Engineer: The target is a PadR-like family transcriptional regulator from Bacillota: MANSSQLLKGILEGCILKIISRKETYGYELYNSLKLTGFEDLPEGTLYPLLIRLEKNGLLSSVSRNSPFGPKRKYYSLTKLGEEELLEFCASWSKISESVNKVLED

The starting antibody Fv, numbered sequentially along each chain, is: VH: QLQLQESGPGLVKPSETLTLTCTVSGGSNWSNVPKGVWIRQPPGKGLEWIGHIFLGRLTNYNPSLKSRVTVSVDTSKNQFSLKLNSVAATDTALYYCARQFRFFYLHLIDIWGQGTLVTVSS VL: QSALTQPASVSGSPGQSITISCTGTSSDVLNDYSVSWYQQHPGKAPELMIYKVNIRPSGVSDRFSGSKSGNTASLTISGLQAEDEADYYCSSVDRSADVVFGGGTKLTVL

Predicted structure:
């Protein structure tokens, strides 16, 4: 049995790609977006390693932006390769979730 | 066993449009070719990626050919196609269709057609 | 000119080891997740020999190995045999999802 942390990490990568696909996003904004959609018990330290891995594997790109009144922030956007991964995740999740829901019905 | 076969004209006149078709056979469904890819090789030269279509929806093309190329899918015929507009002598090449396998971070081209020679000549 | 640079030719005698290099213009082009190598005999379609830098597909001889250091990937063929005489291409997929091929290397077995 995978622990809930490991099961969740595969799903979170797809969710991260989806949120970032809507607009350029920085880490704390992403964390809050996930919590507001229903991941209320999400440990704060869970996302940073996932973002690093997604960028290292070419699915995200980032830029650092200055603010006159705040610290630099690293903003993420999807690469074209990341768009392909998101499309695959959505298709796979649709199939998997349908099958799981059927098993859980009785 | 999954197989890919190119088909189309062997001779095309300059300024015309080249259309090639890749027929997918030996699989139980179309999902066995998630990314259909076109690659060409001019005589005595190296391999050049032309473009691909992912899951029948997302296309990506070689920037040097992008203005002239379209890749499309016909799932009812188990085919994907290449259209290259306004051909010139420099488009003479052996044209391959292939499957780019993709699973998470894996990117490889593991199944190739046999190739079809296209000559652009008056 | 390709963003992946290979020597035009290499040669070796039977039983020797040889190495074919593939150098990228950046870490985006030559990366750790998509470097692959293809063997092409005359008149034949290319055949996948190595993917993800150093993984052999089933059926590929363990005489073929891959490695990467910095912006250079290498294909090494040990125990060189006559049938290894072919053209070899490195390839990668960059963040734009573009497939990049090296210019190719002709291996001659002396």

Analyst: Every structure and every effect on binding here is a computed prediction, not a measurement.

Engineer: Light Arg95 lies against target Gly58 and Thr79 and forms backbone-to-backbone hydrogen bonds with Lys80 and Leu81. What does light p.Arg95Gly do?

Analyst: The predicted effect is strongly negative, and no reliable binding pose emerges. Glycine removes the side-chain packing and probably loosens the backbone that makes those bonds.

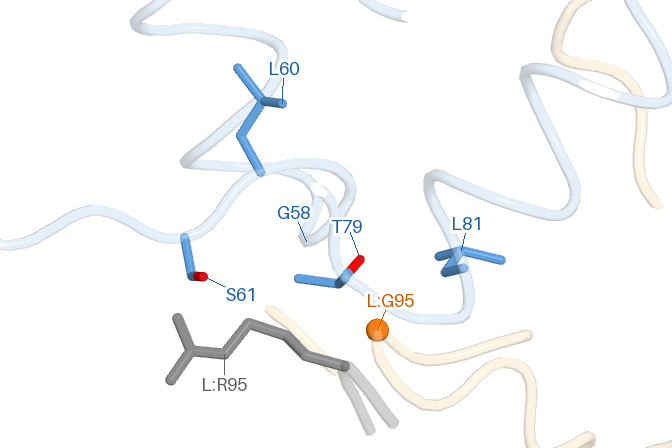
Light p.Arg95Gly, old side chain gray and new orange, with target Gly58, Thr79 and Leu81 in blue. In every panel, a dashed line is a polar contact in that particular model; the text follows the consensus of the predictions, so the two can differ.

Engineer: What about heavy p.Arg102Asp/p.Tyr105Phe/p.His107Ile? Arg102 forms salt bridges with target Glu84 and Glu85, Tyr105 hydrogen-bonds to Glu13 and touches Asn57 and Leu59, and His107 rests on Leu81.

Analyst: The calculation heavily disfavors it and cannot place the antibody with confidence. Aspartate may repel the glutamates, and phenylalanine lacks the bonding hydroxyl, but the edits' contributions cannot be separated.

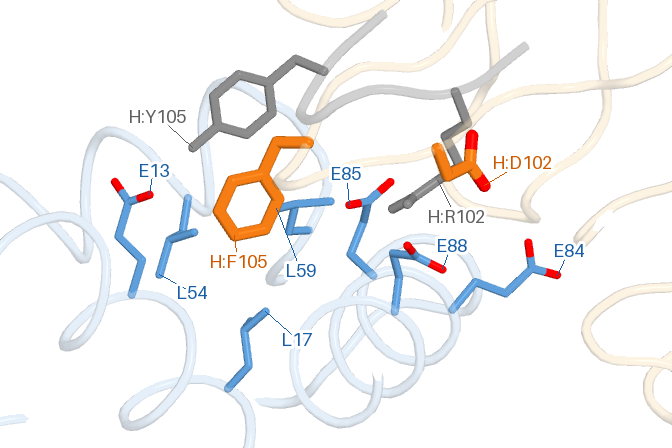
Heavy p.Arg102Asp/p.Tyr105Phe with target Glu13, Leu59, Glu84 and Glu85.

Engineer: And light p.Arg95Leu, replacing the arginine beside target Gly58 and Thr79?

Analyst: That is strongly disfavored, with no dependable pose. Since leucine and glycine both fare badly, arginine's reach or charge probably matters.

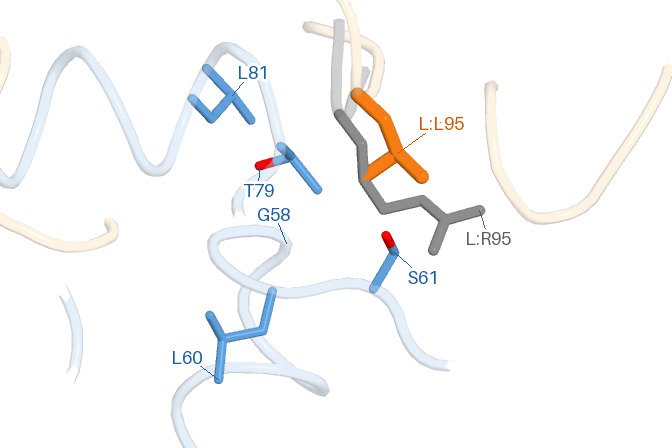
Light p.Arg95Leu with target Gly58, Thr79 and Leu81.

Engineer: Heavy Phe54 sits against target Glu84, Leu87 and Glu88. How does heavy p.Phe54Arg fare?

Analyst: The predicted effect is negative. Arginine forms a salt bridge with Glu88 and bonds to the Glu84 backbone, but heavy Lys35 and His52 lose their bonds to Glu84, and heavy Thr59 its bond to target Lys80. The new interactions seem to cost an established network.

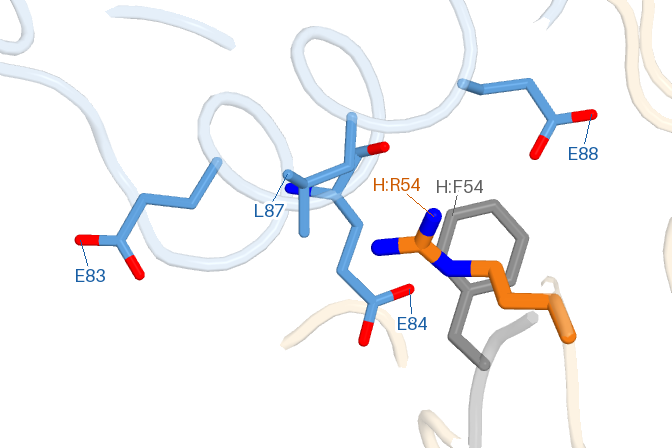
Heavy p.Phe54Arg with target Glu84, Leu87 and Glu88.

Engineer: What happens with heavy p.Arg102Glu alone, where arginine pairs with target Glu84 and Glu85?

Analyst: It is disfavored by a wide margin, and the pose becomes uncertain. An acid now replaces a base beside target acids, so repulsion is the likely cause.

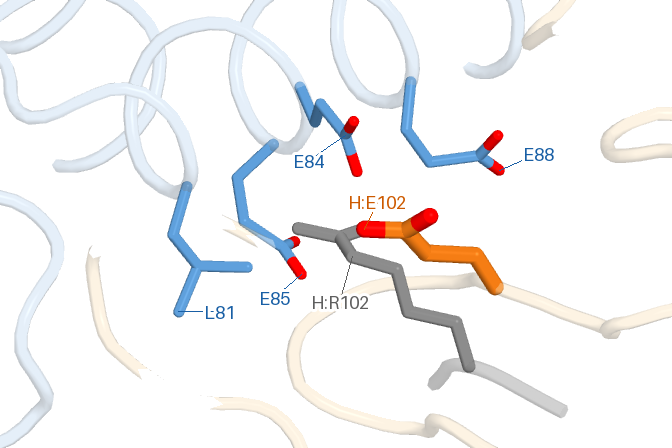
Heavy p.Arg102Glu with target Glu84, Glu85 and Glu88.

Engineer: Light Asn31, in CDR-L1, has no consistent target contact. What does light p.Asn31Asp give?

Analyst: A large negative predicted effect, without a trustworthy pose. The contacts do not explain it, though added negative charge may be unwelcome near this acidic site.

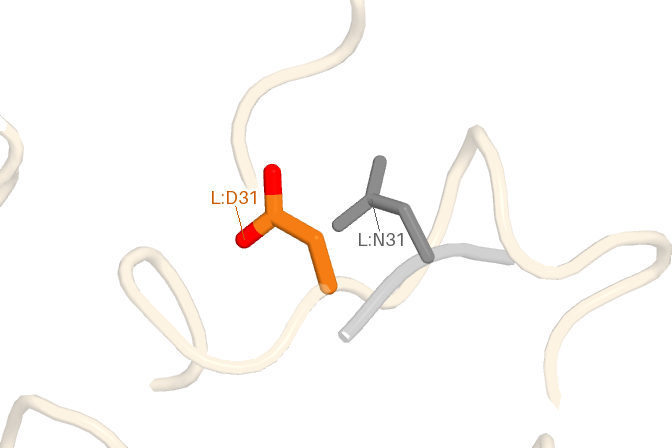
Light p.Asn31Asp, with no target residue near enough to draw.

Engineer: Suppose heavy p.Arg102Glu joins light p.Asp32Tyr/p.Ser96Asn. Arg102 bridges to target Glu84 and Glu85, while Asp32 only grazes Lys56 and Ser96 grazes Lys80.

Analyst: The calculation strongly disfavors the combination and finds no convincing pose. The heavy edit does that alone, so little can be learned about the light edits.

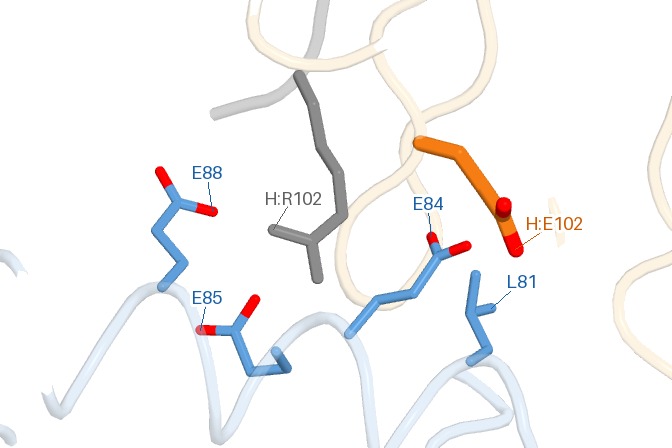
Heavy p.Arg102Glu, with the variant laid onto the parent's pose, beside target Glu84, Glu85 and Glu88.

Engineer: Heavy Phe103, in CDR-H3, makes no stable contact with the target. What about heavy p.Phe103Ser?

Analyst: The predicted effect is positive, and this variant becomes the parent. Serine only brushes target Glu85, Glu88 and Ser92, but neighboring heavy Phe104 now settles against Glu13, Leu17 and Glu85. Light Tyr33 meanwhile loses contact with target Gly58 and Leu81. Removing a bulky ring may let the loop bring its neighbor onto the target.

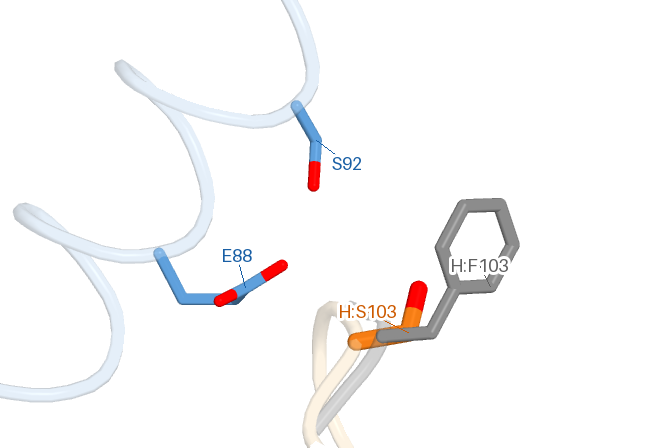
Heavy p.Phe103Ser, with the old binder laid onto the new pose, beside target Glu88 and Ser92.

Engineer: In this parent, light Tyr33 touches target Asn57 and hydrogen-bonds to its backbone. How does light p.Tyr33Pro compare?

Analyst: It is strongly disfavored. Proline still touches Asn57, but the hydrogen bond disappears, as does one between heavy His107 and target Glu85. Proline has no donor to offer and may also distort CDR-L1.

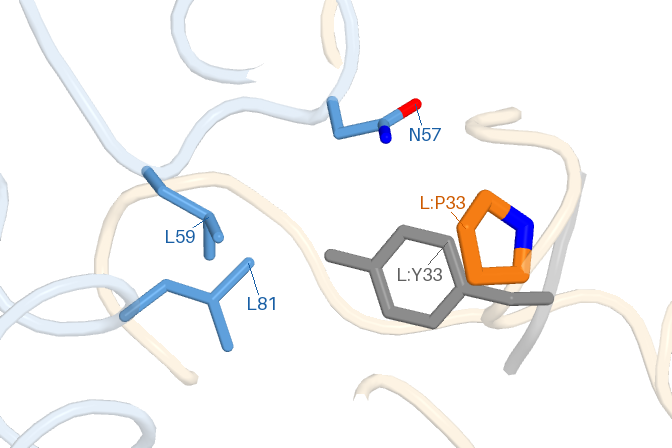
Light p.Tyr33Pro with target Asn57, Leu59 and Leu81.

Engineer: Light Asp94, in CDR-L3, makes only glancing contact with target Leu81. What does light p.Asp94Thr do?

Analyst: The prediction is essentially unchanged, so the parent stays. Threonine is just as peripheral. Heavy Tyr105 and light Tyr33 lose hydrogen bonds to target Asn57, which suggests those bonds are dispensable.

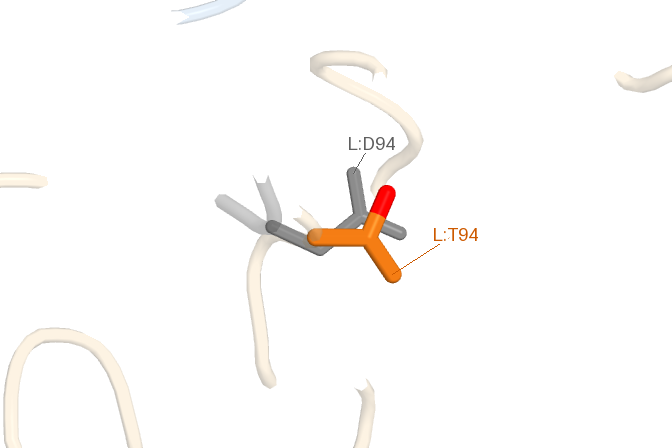
Light p.Asp94Thr, with no target residue within drawing range.

Engineer: Consider heavy p.Asn29Ile/p.Phe54Leu with light p.Val53Ala. Only Phe54 steadily touches the target, at Glu84, Leu87 and Glu88.

Analyst: The predicted effect is about neutral, and the edits are not kept. Leucine covers the same residues, while the other positions still make no lasting contact. This patch apparently does not require an aromatic ring.

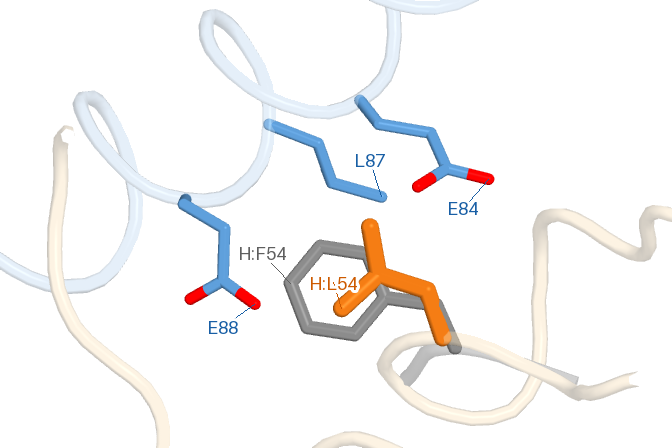
Heavy p.Phe54Leu with target Glu84, Leu87 and Glu88.

Engineer: What of heavy p.Asn60Gly/p.Arg102Trp with light p.Tyr33Met? Asn60 hydrogen-bonds to target Lys80, Arg102 now pairs with Glu85 and touches Glu88, and Tyr33 bonds to the Asn57 backbone.

Analyst: The calculation disfavors it. Tryptophan spreads over target Leu81, Glu84, Glu85 and Glu88, methionine meets Leu59 and Leu81, and glycine hardly reaches Lys80. Heavy Tyr105 also loses its bond to Asn57. The added packing may not repay the lost polar interactions, though no single edit can be blamed.

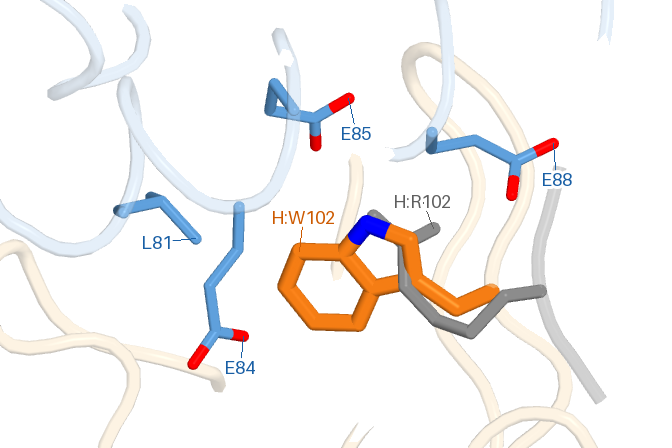
Heavy p.Arg102Trp with target Leu81, Glu84, Glu85 and Glu88.

Engineer: Heavy His107 hydrogen-bonds to target Glu85. What follows from heavy p.His107Gln?

Analyst: A negative predicted effect. Glutamine loses that bond and merely skims target Leu81 and Glu84. Heavy Arg102 gains a salt bridge to Glu88, but heavy Phe104 leaves target Leu17 and Phe89. The histidine ring may help seat CDR-H3.

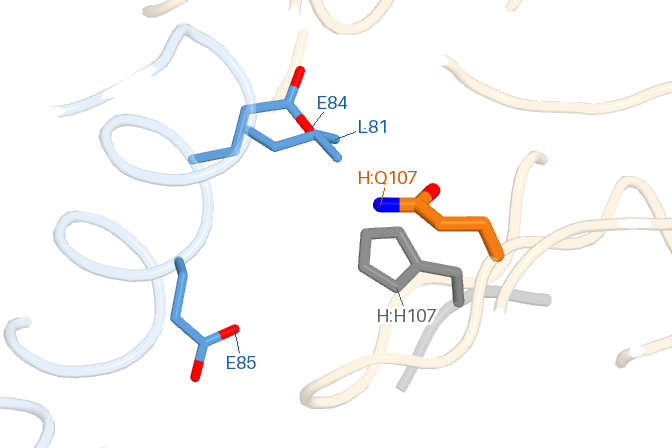
Heavy p.His107Gln with target Leu81, Glu84 and Glu85.

Engineer: And heavy p.Phe54Gly/p.Leu55Trp/p.Arg102Asn? Phe54 covers target Glu84, Leu87 and Glu88, Leu55 touches Leu87, and Arg102 engages Glu85 and Glu88.

Analyst: The predicted effect is large and negative. Glycine holds no contact, tryptophan lies on target Ala91 instead of Leu87, and asparagine touches Glu88 without the Glu85 salt bridge. Hydrogen bonds to target Asn57 also go. Lost packing and charge pairing plausibly both contribute.

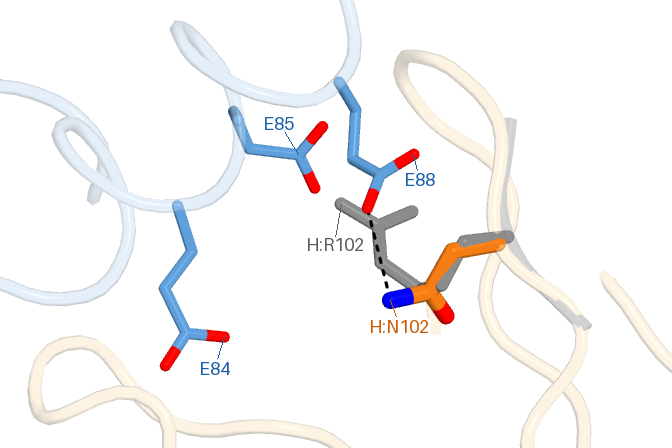
Heavy p.Arg102Asn with target Glu84, Glu85 and Glu88.

Engineer: How about heavy p.Leu55Gly alone, at the leucine resting on target Leu87?

Analyst: It is disfavored. Glycine scarcely reaches Leu87, heavy Lys35 switches its salt bridge from target Glu84 to Glu88, and heavy His107 loses its bond to Glu85. The hydrophobic contact between the leucines probably keeps nearby polar groups aligned.

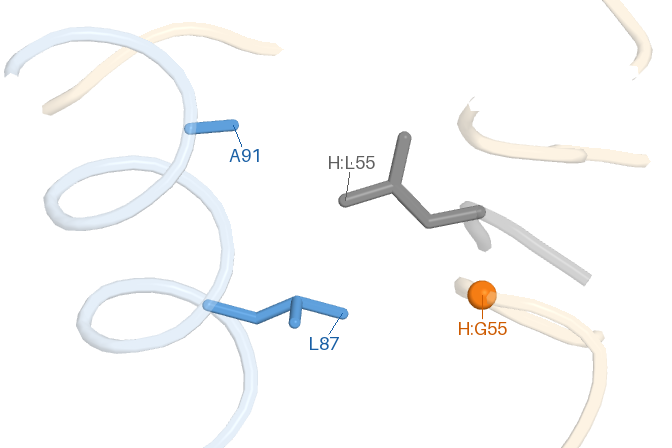
Heavy p.Leu55Gly with target Leu87 and Ala91.

Engineer: Heavy p.Phe54Trp changes the ring over target Glu84, Leu87 and Glu88. What is the result?

Analyst: The calculation has no clear preference, so the parent stands. Tryptophan keeps those contacts. Heavy Arg102 gains contact with Glu84, while heavy His52 loses its bond there and heavy Leu58 its packing. The larger ring seems to fit, with gains and losses roughly canceling.

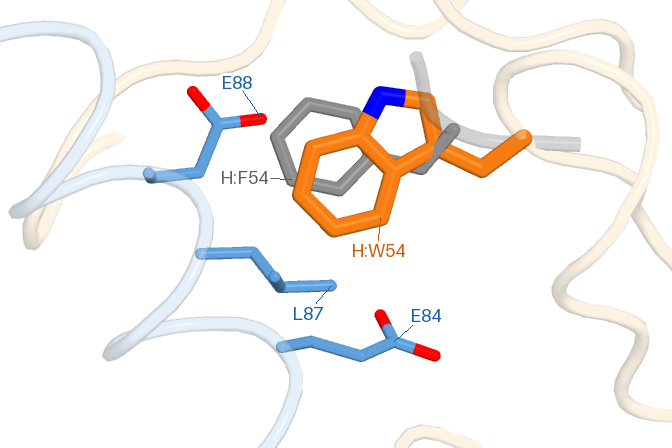
Heavy p.Phe54Trp with target Glu84, Leu87 and Glu88.

Engineer: What about heavy p.Asn32Gly/p.Phe54Leu with light p.Asp94Thr? Asn32 has no regular target contact, Phe54 lies on Glu84, Leu87 and Glu88, and Asp94 grazes Leu81.

Analyst: This variant is favored by the calculation and becomes the parent. The edited positions keep much the same contacts. Elsewhere, heavy Tyr105 gains packing against target Leu54, heavy His107 against Leu81, and light Tyr33 against Gly58. Heavy Phe104 leaves target Leu17 and Phe89, and Tyr105 loses its Asn57 bond. Glycine might let CDR-H1 relax, but although the other edits appear in neutral variants, nothing isolates its effect.

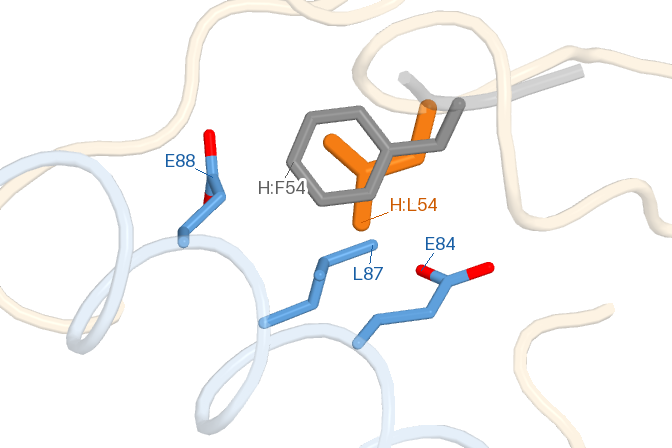
Heavy p.Phe54Leu beside target Glu84, Leu87 and Glu88.

Engineer: Which design is best overall?

Analyst: That latest parent, which the calculation strongly favors over the start and models with a confident interface. It carries heavy p.Asn32Gly/p.Phe54Leu/p.Phe103Ser and light p.Asp94Thr: VH: QLQLQESGPGLVKPSETLTLTCTVSGGSNWSGVPKGVWIRQPPGKGLEWIGHILLGRLTNYNPSLKSRVTVSVDTSKNQFSLKLNSVAATDTALYYCARQFRSFYLHLIDIWGQGTLVTVSS VL: QSALTQPASVSGSPGQSITISCTGTSSDVLNDYSVSWYQQHPGKAPELMIYKVNIRPSGVSDRFSGSKSGNTASLTISGLQAEDEADYYCSSVTRSADVVFGGGTKLTVL

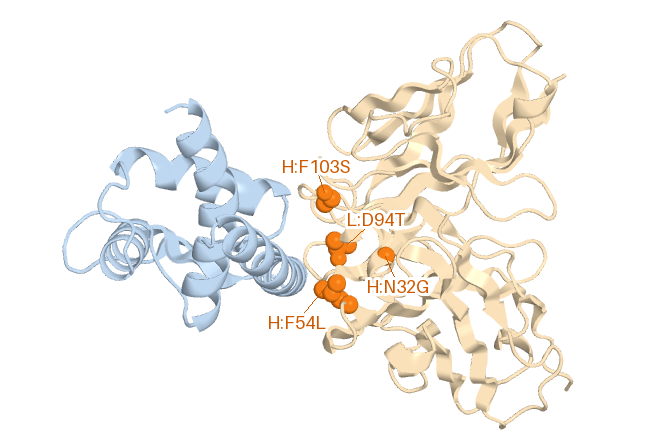
The final complex, target pale blue and binder pale orange, with side chains that differ from the start as orange spheres.

Engineer: What does this target want from a binder?

Analyst: The predictions favor hydrophobic cover for the target helix bearing Glu84, Leu87 and Glu88. Heavy position 54 accepts leucine, phenylalanine or tryptophan, and heavy 55 prefers leucine to glycine. Heavy Arg57 and Leu58 add packing, while heavy Lys35 and His52 give target Glu84 its polar partners.

In CDR-H3, they favor serine over phenylalanine at heavy 103 and histidine over glutamine at 107, with Tyr105 retained to bond to target Glu13. Heavy Arg102 is not among the final design's steady contacts, yet every variant replacing it is disfavored. On the light chain, they favor the long, basic Arg95 and the aromatic Tyr33, which together with Ala97 cover target Asn57, Gly58 and Thr79 through Leu81.

The predictions argue against new acids at heavy 102 or light 31, arginine at heavy 54, proline at light 33, and glycine in place of side chains that pack against the target.